# Substitutions in a minibinder for a streptococcal protein

The target is a nucleotidyltransferase domain-containing protein from Streptococcus.

Target sequence: MVYAIEEIKDKIQPIAEKYKLPIVYLFGSYARNEADDESDIDIAVSVQDLDITGFELLDLEAEIKSSFSVPVDFLVVEDIELGKSPIAIQVKKNFEKEKVKLYETGSVRKRLLLS

Starting binder sequence: PSPAERFEELIRRIERLEPSRLARYFIKELRKMFRGGDEEGRREVVELARDLLEEAEEEAEARRRQ

This is the structural model for those sequences.
């Protein structure tokens, strides 16, 4: 099973609104339009300027993972940005090149105005 | 030891240090790179795993100083 990106956006939107996330990105094979039946969905959430507890972050991760019937990799954008090892630098570069925005604060207001 | 044996040993050592969510993602990426690499590529992946282990050890040591 391979999700369409619009399906992923639809599932992410209510969760991102609930947790007041500023941005959610897709990356990896789904973002590159190369996903197959074996692919994980790779999701990175931004928690910039949020006062989110470790327990809340675990709840967020579980809620996102339970929304899909395929495996999900859940990362935090701010953690990716801080990585220092050579593999971390490579992953950071790939993430910046391939990331696709699934959600950004303010998107709901824009859709209401246009409908 | 072969590159594969060195790689797997390094991964086991990282896993015993209770790696972060991000480090577990890196392990997954390293496994894909190792599987897809030629002899030179596999040696490079072993070095990436060694660097990741060093970072994980530093993080584990920092936690113990608490």
């Amino acid at each position: 099973m391979v999700y369409a990106i619009e399906e992923i956006k639809d599932k992410i939107q209510p969760i991102a609104e609930k947790y007041k996330l500023p941005i959610v990105y897709l990356f990896g094979s789904y973002a590159r339009n190369e996903a197959d039946d074996e692919s994980d969905i790779d999701i990175a959430v931004s928690v910039q300027d949020l006062d989110i507890t470790g327990f809340e972050l675990l709840d967020l991760e579980a809620e996102i993972k339970s929304s899909f019937s395929v495996p999900v990799d859940f990362l935090v954008v701010e953690d990716i940005e801080l990585g220092k090892s050579p593999i971390a630098i490579q992953v950071k570069k790939n993430f910046e090149k391939e990331k696709v925005k699934l959600y950004e604060t303010g998107s709901v207001r824009k859709r209401l105005l246009l409908s | 030891p072969s590159p594969a044996e060195r790689f797997e040993e390094l991964i086991r050592r990282i896993e015993r240090l209770e790696p972060s969510r991000l480090a577990r993602y890196f392990i997954k990426e390293l496994r894909k790179m190792f599987r897809g690499g030629d002899e030179e590529g596999r040696r490079e992946v072993v070095e990436l795993a060694r660097d990741l282990l060093e970072e994980a050890e530093e993080e584990a040591e920092a936690r113990r100083r608490q």

All structures and binding effects described here are computed, not measured.

## The binder's second helix

Step 1. What happens with isoleucine in place of the binder's Arg21 and alanine in place of Leu30?

Prediction: The design is expected to bind far more weakly. In the parent sequence, Arg21 forms a salt bridge with target Glu61, and Leu30 rests against target Ile87. The variant cannot be placed reliably, but losing the charge or the nonpolar bulk could be responsible.

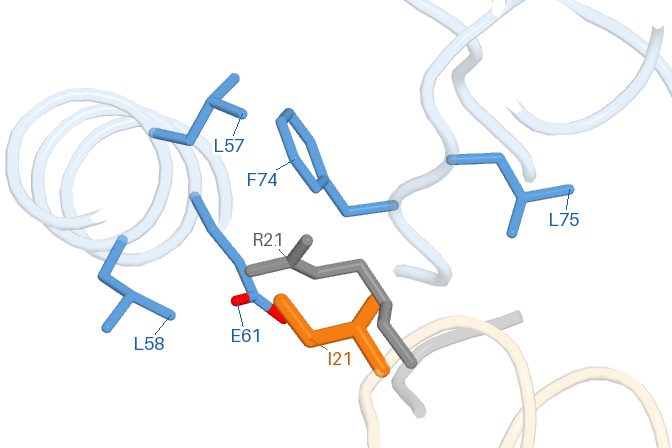
Isoleucine (orange) in place of Arg21 (gray), with target residues including Glu61, Phe74 and Leu75 in blue. The close-ups each come from a single predicted structure, whose polar contacts are dashed; the description keeps to bonds found in a majority of the models.

Step 2. How does the binder fare with tyrosine in place of Leu22 and histidine in place of Leu30?

Prediction: Predicted affinity falls steeply, and no dependable complex emerges. Leu22 ordinarily fits against target Leu75, Asp79 and Ile80. Tyrosine may be too large there, or histidine too polar beside target Ile87.

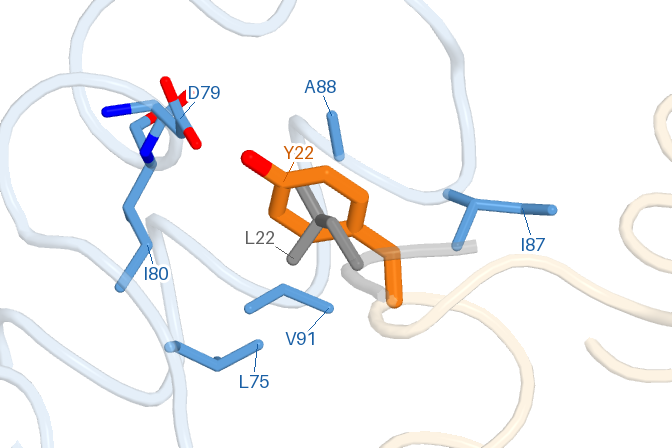
Tyrosine in place of Leu22, near target Leu75, Asp79 and Ile80.

Step 3. What about isoleucine in place of Arg21 with aspartate in place of Leu22?

Prediction: The predicted effect is negative. Ile21 touches target Leu57 and Phe74, while binder Arg24 takes over the salt bridge to Glu61 but approaches the target's similarly charged Lys65. Asp22 hydrogen-bonds to the target backbone at Val76 and Ile80, yet lies near acidic Asp79. Repulsion may outweigh the new bonds.

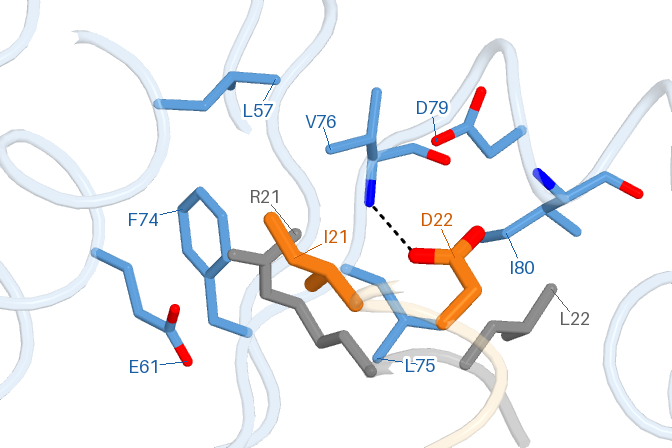
Isoleucine in place of Arg21 and aspartate in place of Leu22, with target Glu61, Phe74 and Asp79.

## In and around the third helix

Step 4. What follows from alanine in place of the binder's Gly36 and arginine in place of Glu57?

Prediction: Predicted affinity rises, and both substitutions enter the parent sequence. Neither position, in the second and third helices respectively, keeps contact with the target before or after. Binder Glu55 does gain a hydrogen bond to the backbone of target Ser85. The benefit may be indirect, perhaps through steadier helices.

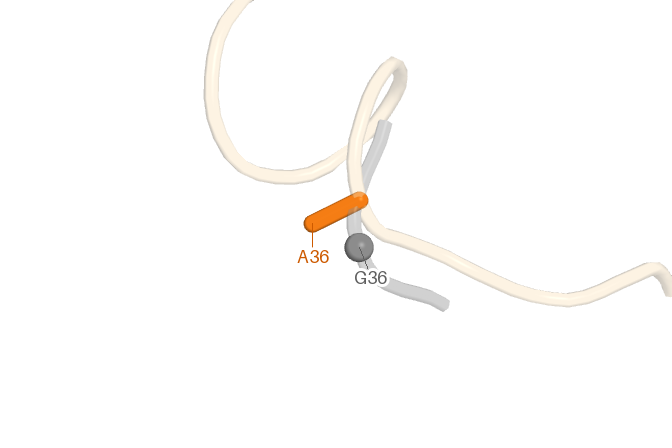
Alanine in place of Gly36, with no target residue near enough to show.

Step 5. How does the binder respond to tyrosine in place of both Met33 and Leu48?

Prediction: It is predicted to bind much more weakly. Position 33 goes from grazing target Ile87 and Gln90 to grazing Asn94. Tyr48 keeps leucine's contact with target Pro86 and adds Ile87, so the contacts do not explain the loss.

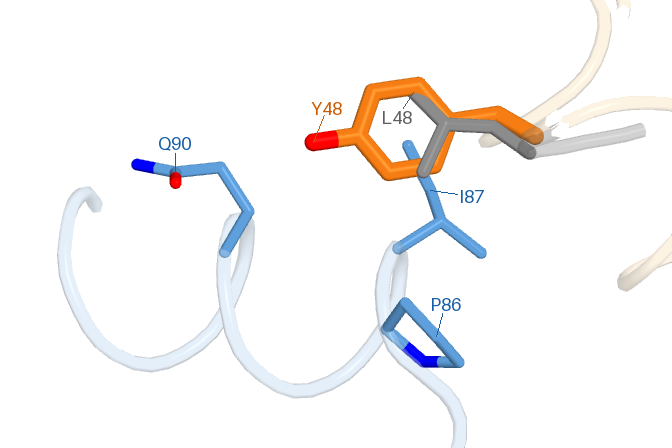
Tyrosine in place of Leu48, beside target Pro86, Ile87 and Gln90.

## The salt bridges and their neighbors

Step 6. What is the effect of tyrosine in place of the binder's Arg21 and tryptophan in place of Glu55?

Prediction: The predicted effect is strongly negative, with no trustworthy bound arrangement. Tyrosine cannot reproduce the salt bridge to target Glu61, and tryptophan probably disrupts Glu55's hydrogen bonds to the target loop at Lys84 and Ser85.

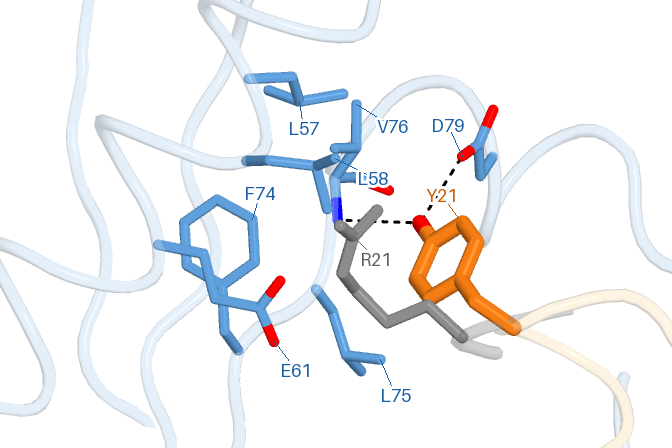
Tyrosine in place of Arg21, near target Glu61 and Phe74.

Step 7. What comes of proline in place of the binder's Leu22 and arginine in place of Lys28?

Prediction: Predicted affinity falls sharply, and the binder's placement becomes uncertain. Arginine retains the charge with which Lys28 pairs with target Asp40 and Asp73. Proline tends to break helices, making it the likelier cause, though neither substitution is tested alone.

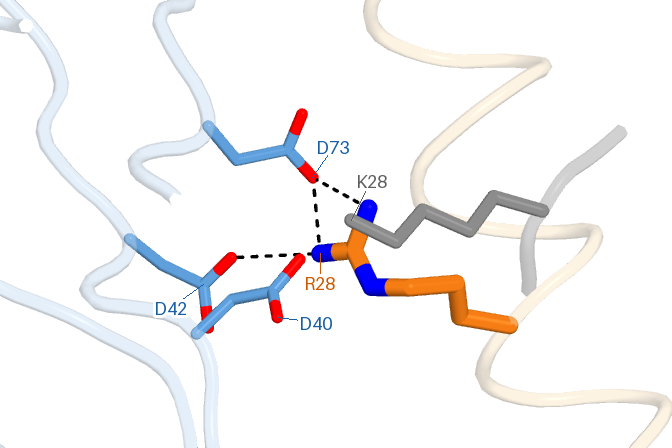
Arginine in place of Lys28, with target Asp40, Asp42 and Asp73.

Step 8. And methionine in place of Lys28, with glutamate in place of Leu48?

Prediction: Far weaker binding is predicted, without a reliable model of the complex. Methionine cannot form lysine's salt bridges to the target aspartates, and glutamate puts a charge where leucine met the nonpolar ring of target Pro86. Either could be costly.

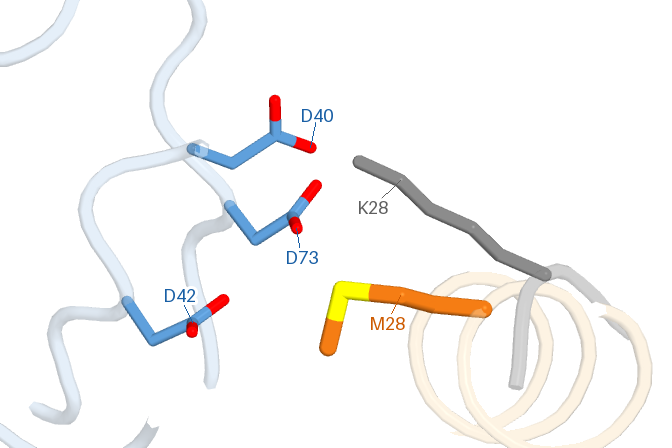
Methionine in place of Lys28, with target Asp40, Asp42 and Asp73.

## Around the target helix bearing Ile87

Step 9. What results from histidine in place of the binder's Phe26 and glutamine in place of Glu59?

Prediction: The design is predicted to bind more tightly and becomes the parent sequence. His26 lies against target Ile87, Ala88 and Val91, just as phenylalanine did, and neither residue at 59 makes lasting contact. A smaller, more polar ring or the loss of a negative charge might help, but the contacts leave this unresolved.

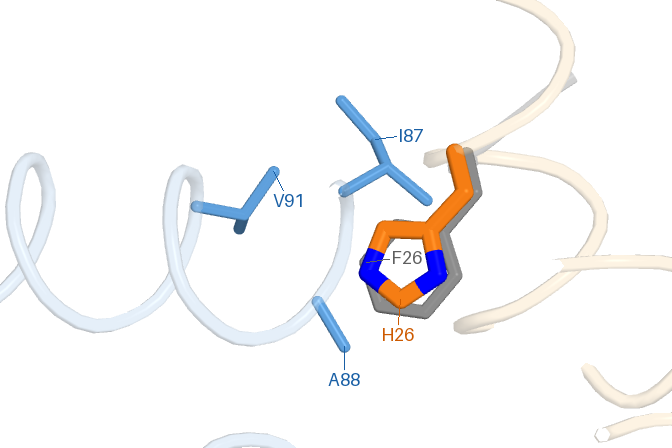
Histidine in place of Phe26, beside target Ile87, Ala88 and Val91.

Step 10. How do leucine in place of the binder's Met33 and methionine in place of Glu55 compare with this parent?

Prediction: Predicted affinity falls. Position 33 still only brushes target Ile87 and Gln90. Met55 stays against target Ser85 but loses glutamate's hydrogen bonds to that loop, which plausibly accounts for the decline.

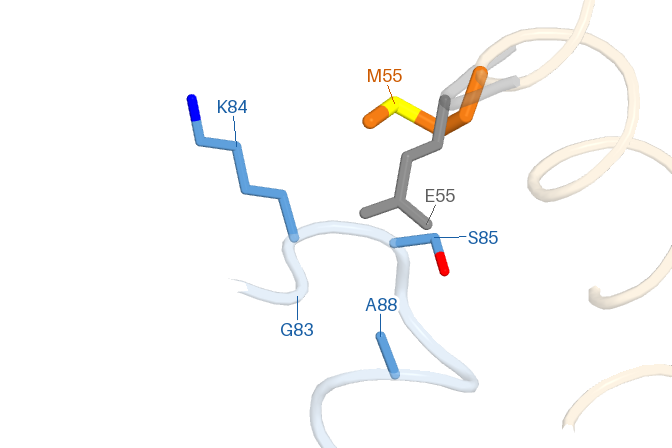
Methionine in place of Glu55, near target Lys84 and Ser85.

Step 11. What if the binder has alanine in place of Lys28 and methionine in place of Leu30?

Prediction: It is predicted to bind more weakly. Met30 preserves the contact with target Ile87, which binder Leu48 now also reaches. Short, neutral Ala28 gives up the salt bridges to target Asp40 and Asp73, and the added packing apparently cannot compensate.

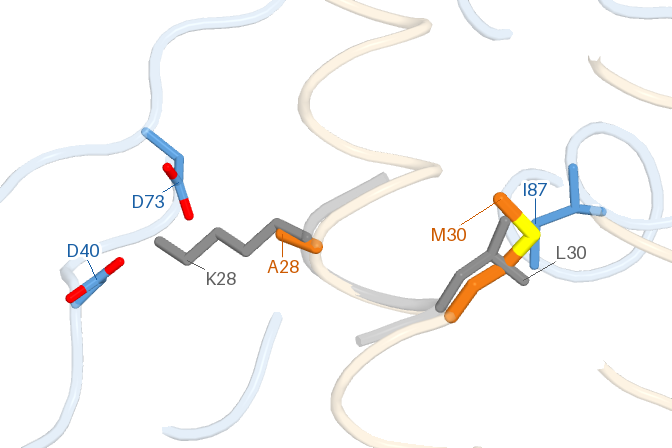
Alanine in place of Lys28 and methionine in place of Leu30, with target Asp40, Asp73 and Ile87.

Step 12. Where does arginine in place of His26, with alanine in place of Leu48, leave the binder?

Prediction: The predicted effect is large and negative. Arg26 trades the target's Ile87, Ala88 and Val91 for a hydrogen bond and packing with Gln90, while Ala48 loses target Pro86. The binder shifts: its Leu22 moves from target Ile80 toward Ala88 and Val91, and its Leu30 and Asp51 lose their packing. The replaced side chains may together help hold it in register.

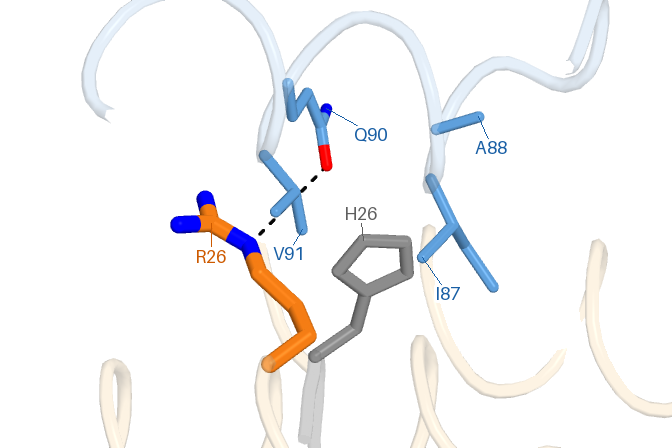
Arginine in place of His26, near target Ile87, Gln90 and Val91.

Step 13. What do asparagine in place of the binder's Tyr25 and valine in place of His26 do?

Prediction: Predicted affinity falls a long way, and no convincing complex is found. Tyr25 normally spans target Phe27, Asp73, Leu75 and Val91. Replacing both neighboring rings with smaller side chains probably leaves much of the nonpolar surface uncovered.

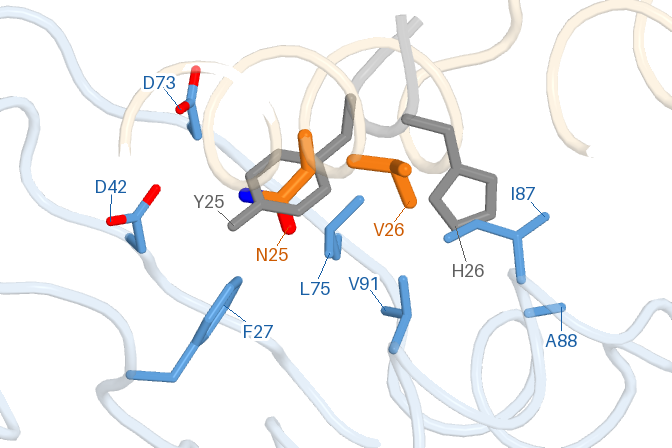
Asparagine in place of Tyr25 and valine in place of His26, with target Phe27, Leu75, Ile87 and Val91.

Step 14. What changes with asparagine in place of the binder's Ala23 and isoleucine in place of Glu29?

Prediction: The predicted effect is positive, and the parent sequence takes on both. Position 23 still has no stable contact. Ile29 lightly touches target Ile87, where glutamate had no steady partner, and binder Glu55 gains packing against target Lys84. A nonpolar neighbor may suit Ile87, though such small contact changes cannot assign the credit.

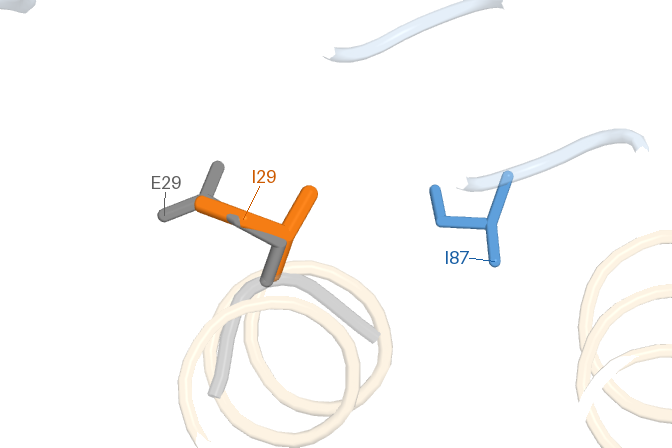
Isoleucine in place of Glu29, near target Ile87.

## Across the binding face

Step 15. How does tryptophan in place of Arg21, with alanine in place of Glu55, affect the binder?

Prediction: It is expected to bind more weakly. Trp21 spreads over target Leu57, Leu58, Glu61, Phe74 and Val76, replacing the Glu61 salt bridge with a hydrogen bond. Ala55 scarcely reaches target Ser85 and loses the hydrogen bonds to the loop. The broader packing seems insufficient to offset these losses, although tryptophan's own effect is unknown.

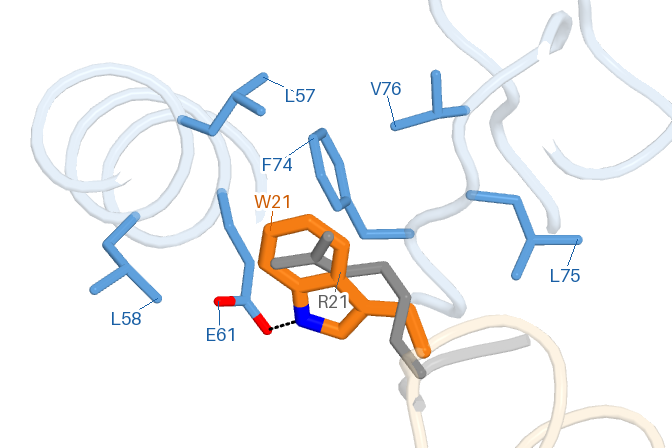
Tryptophan in place of Arg21, with target Leu57, Leu58, Glu61 and Phe74.

Step 16. What happens with phenylalanine in place of the binder's His26 and glutamate in place of Gln59?

Prediction: Predicted affinity falls, so the parent sequence stands. Either ring meets target Ile87, Ala88 and Val91, and position 59 remains without a steady partner. This reversal agrees with step 9, but again neither separates the substitutions nor reveals a cause.

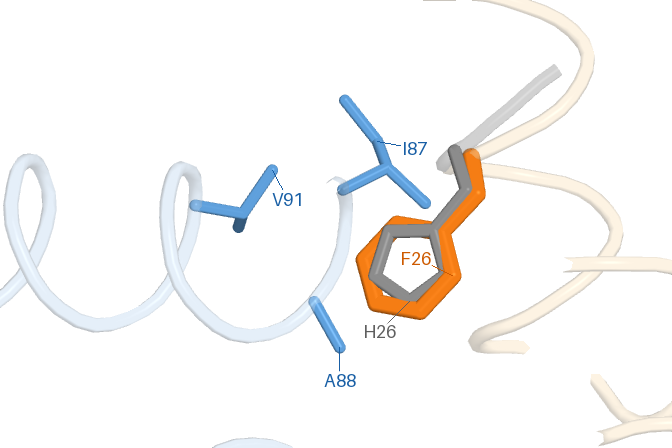
Phenylalanine in place of His26, beside target Ile87, Ala88 and Val91.

## The whole interface

The best design comes from step 14: PSPAERFEELIRRIERLEPSRLNRYHIKILRKMFRAGDEEGRREVVELARDLLEEAREQAEARRRQ

It carries Asn23, His26, Ile29, Ala36, Arg57 and Gln59, and is predicted to bind far more tightly than the starting binder, with a confidently modelled interface.

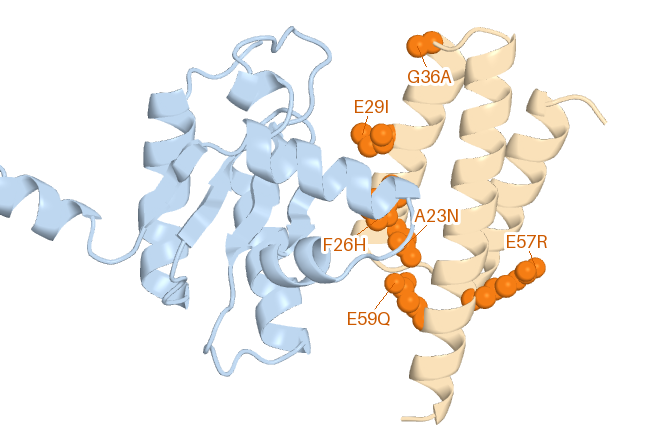
The final complex, with the target pale blue, the binder pale orange and side chains that differ from the start as orange spheres.

The predictions favor a binder that covers the target's nonpolar surface with Leu22, Tyr25 and a ring at 26, while Leu30, Leu48, Asp51 and Leu52 surround target Pro86 and Ile87. Around this core they favor matched polar partners: Arg21 for target Glu61, Lys28 for target Asp40 and Asp73, and hydrogen-bonding Glu55 for the target loop at Lys84 and Ser85.

The predicted gains come from pairs that preserve these contacts: Ala36 with Arg57, His26 with Gln59, and Asn23 with Ile29. Because substitutions always come in pairs, advice on single positions is an inference. Within that limit, the predictions argue against neutral residues at binder positions 21, 28 and 55, charged residues at 22, 26 and 48, proline at 22, tyrosine at 22 or 48, and small side chains at 25 and 26.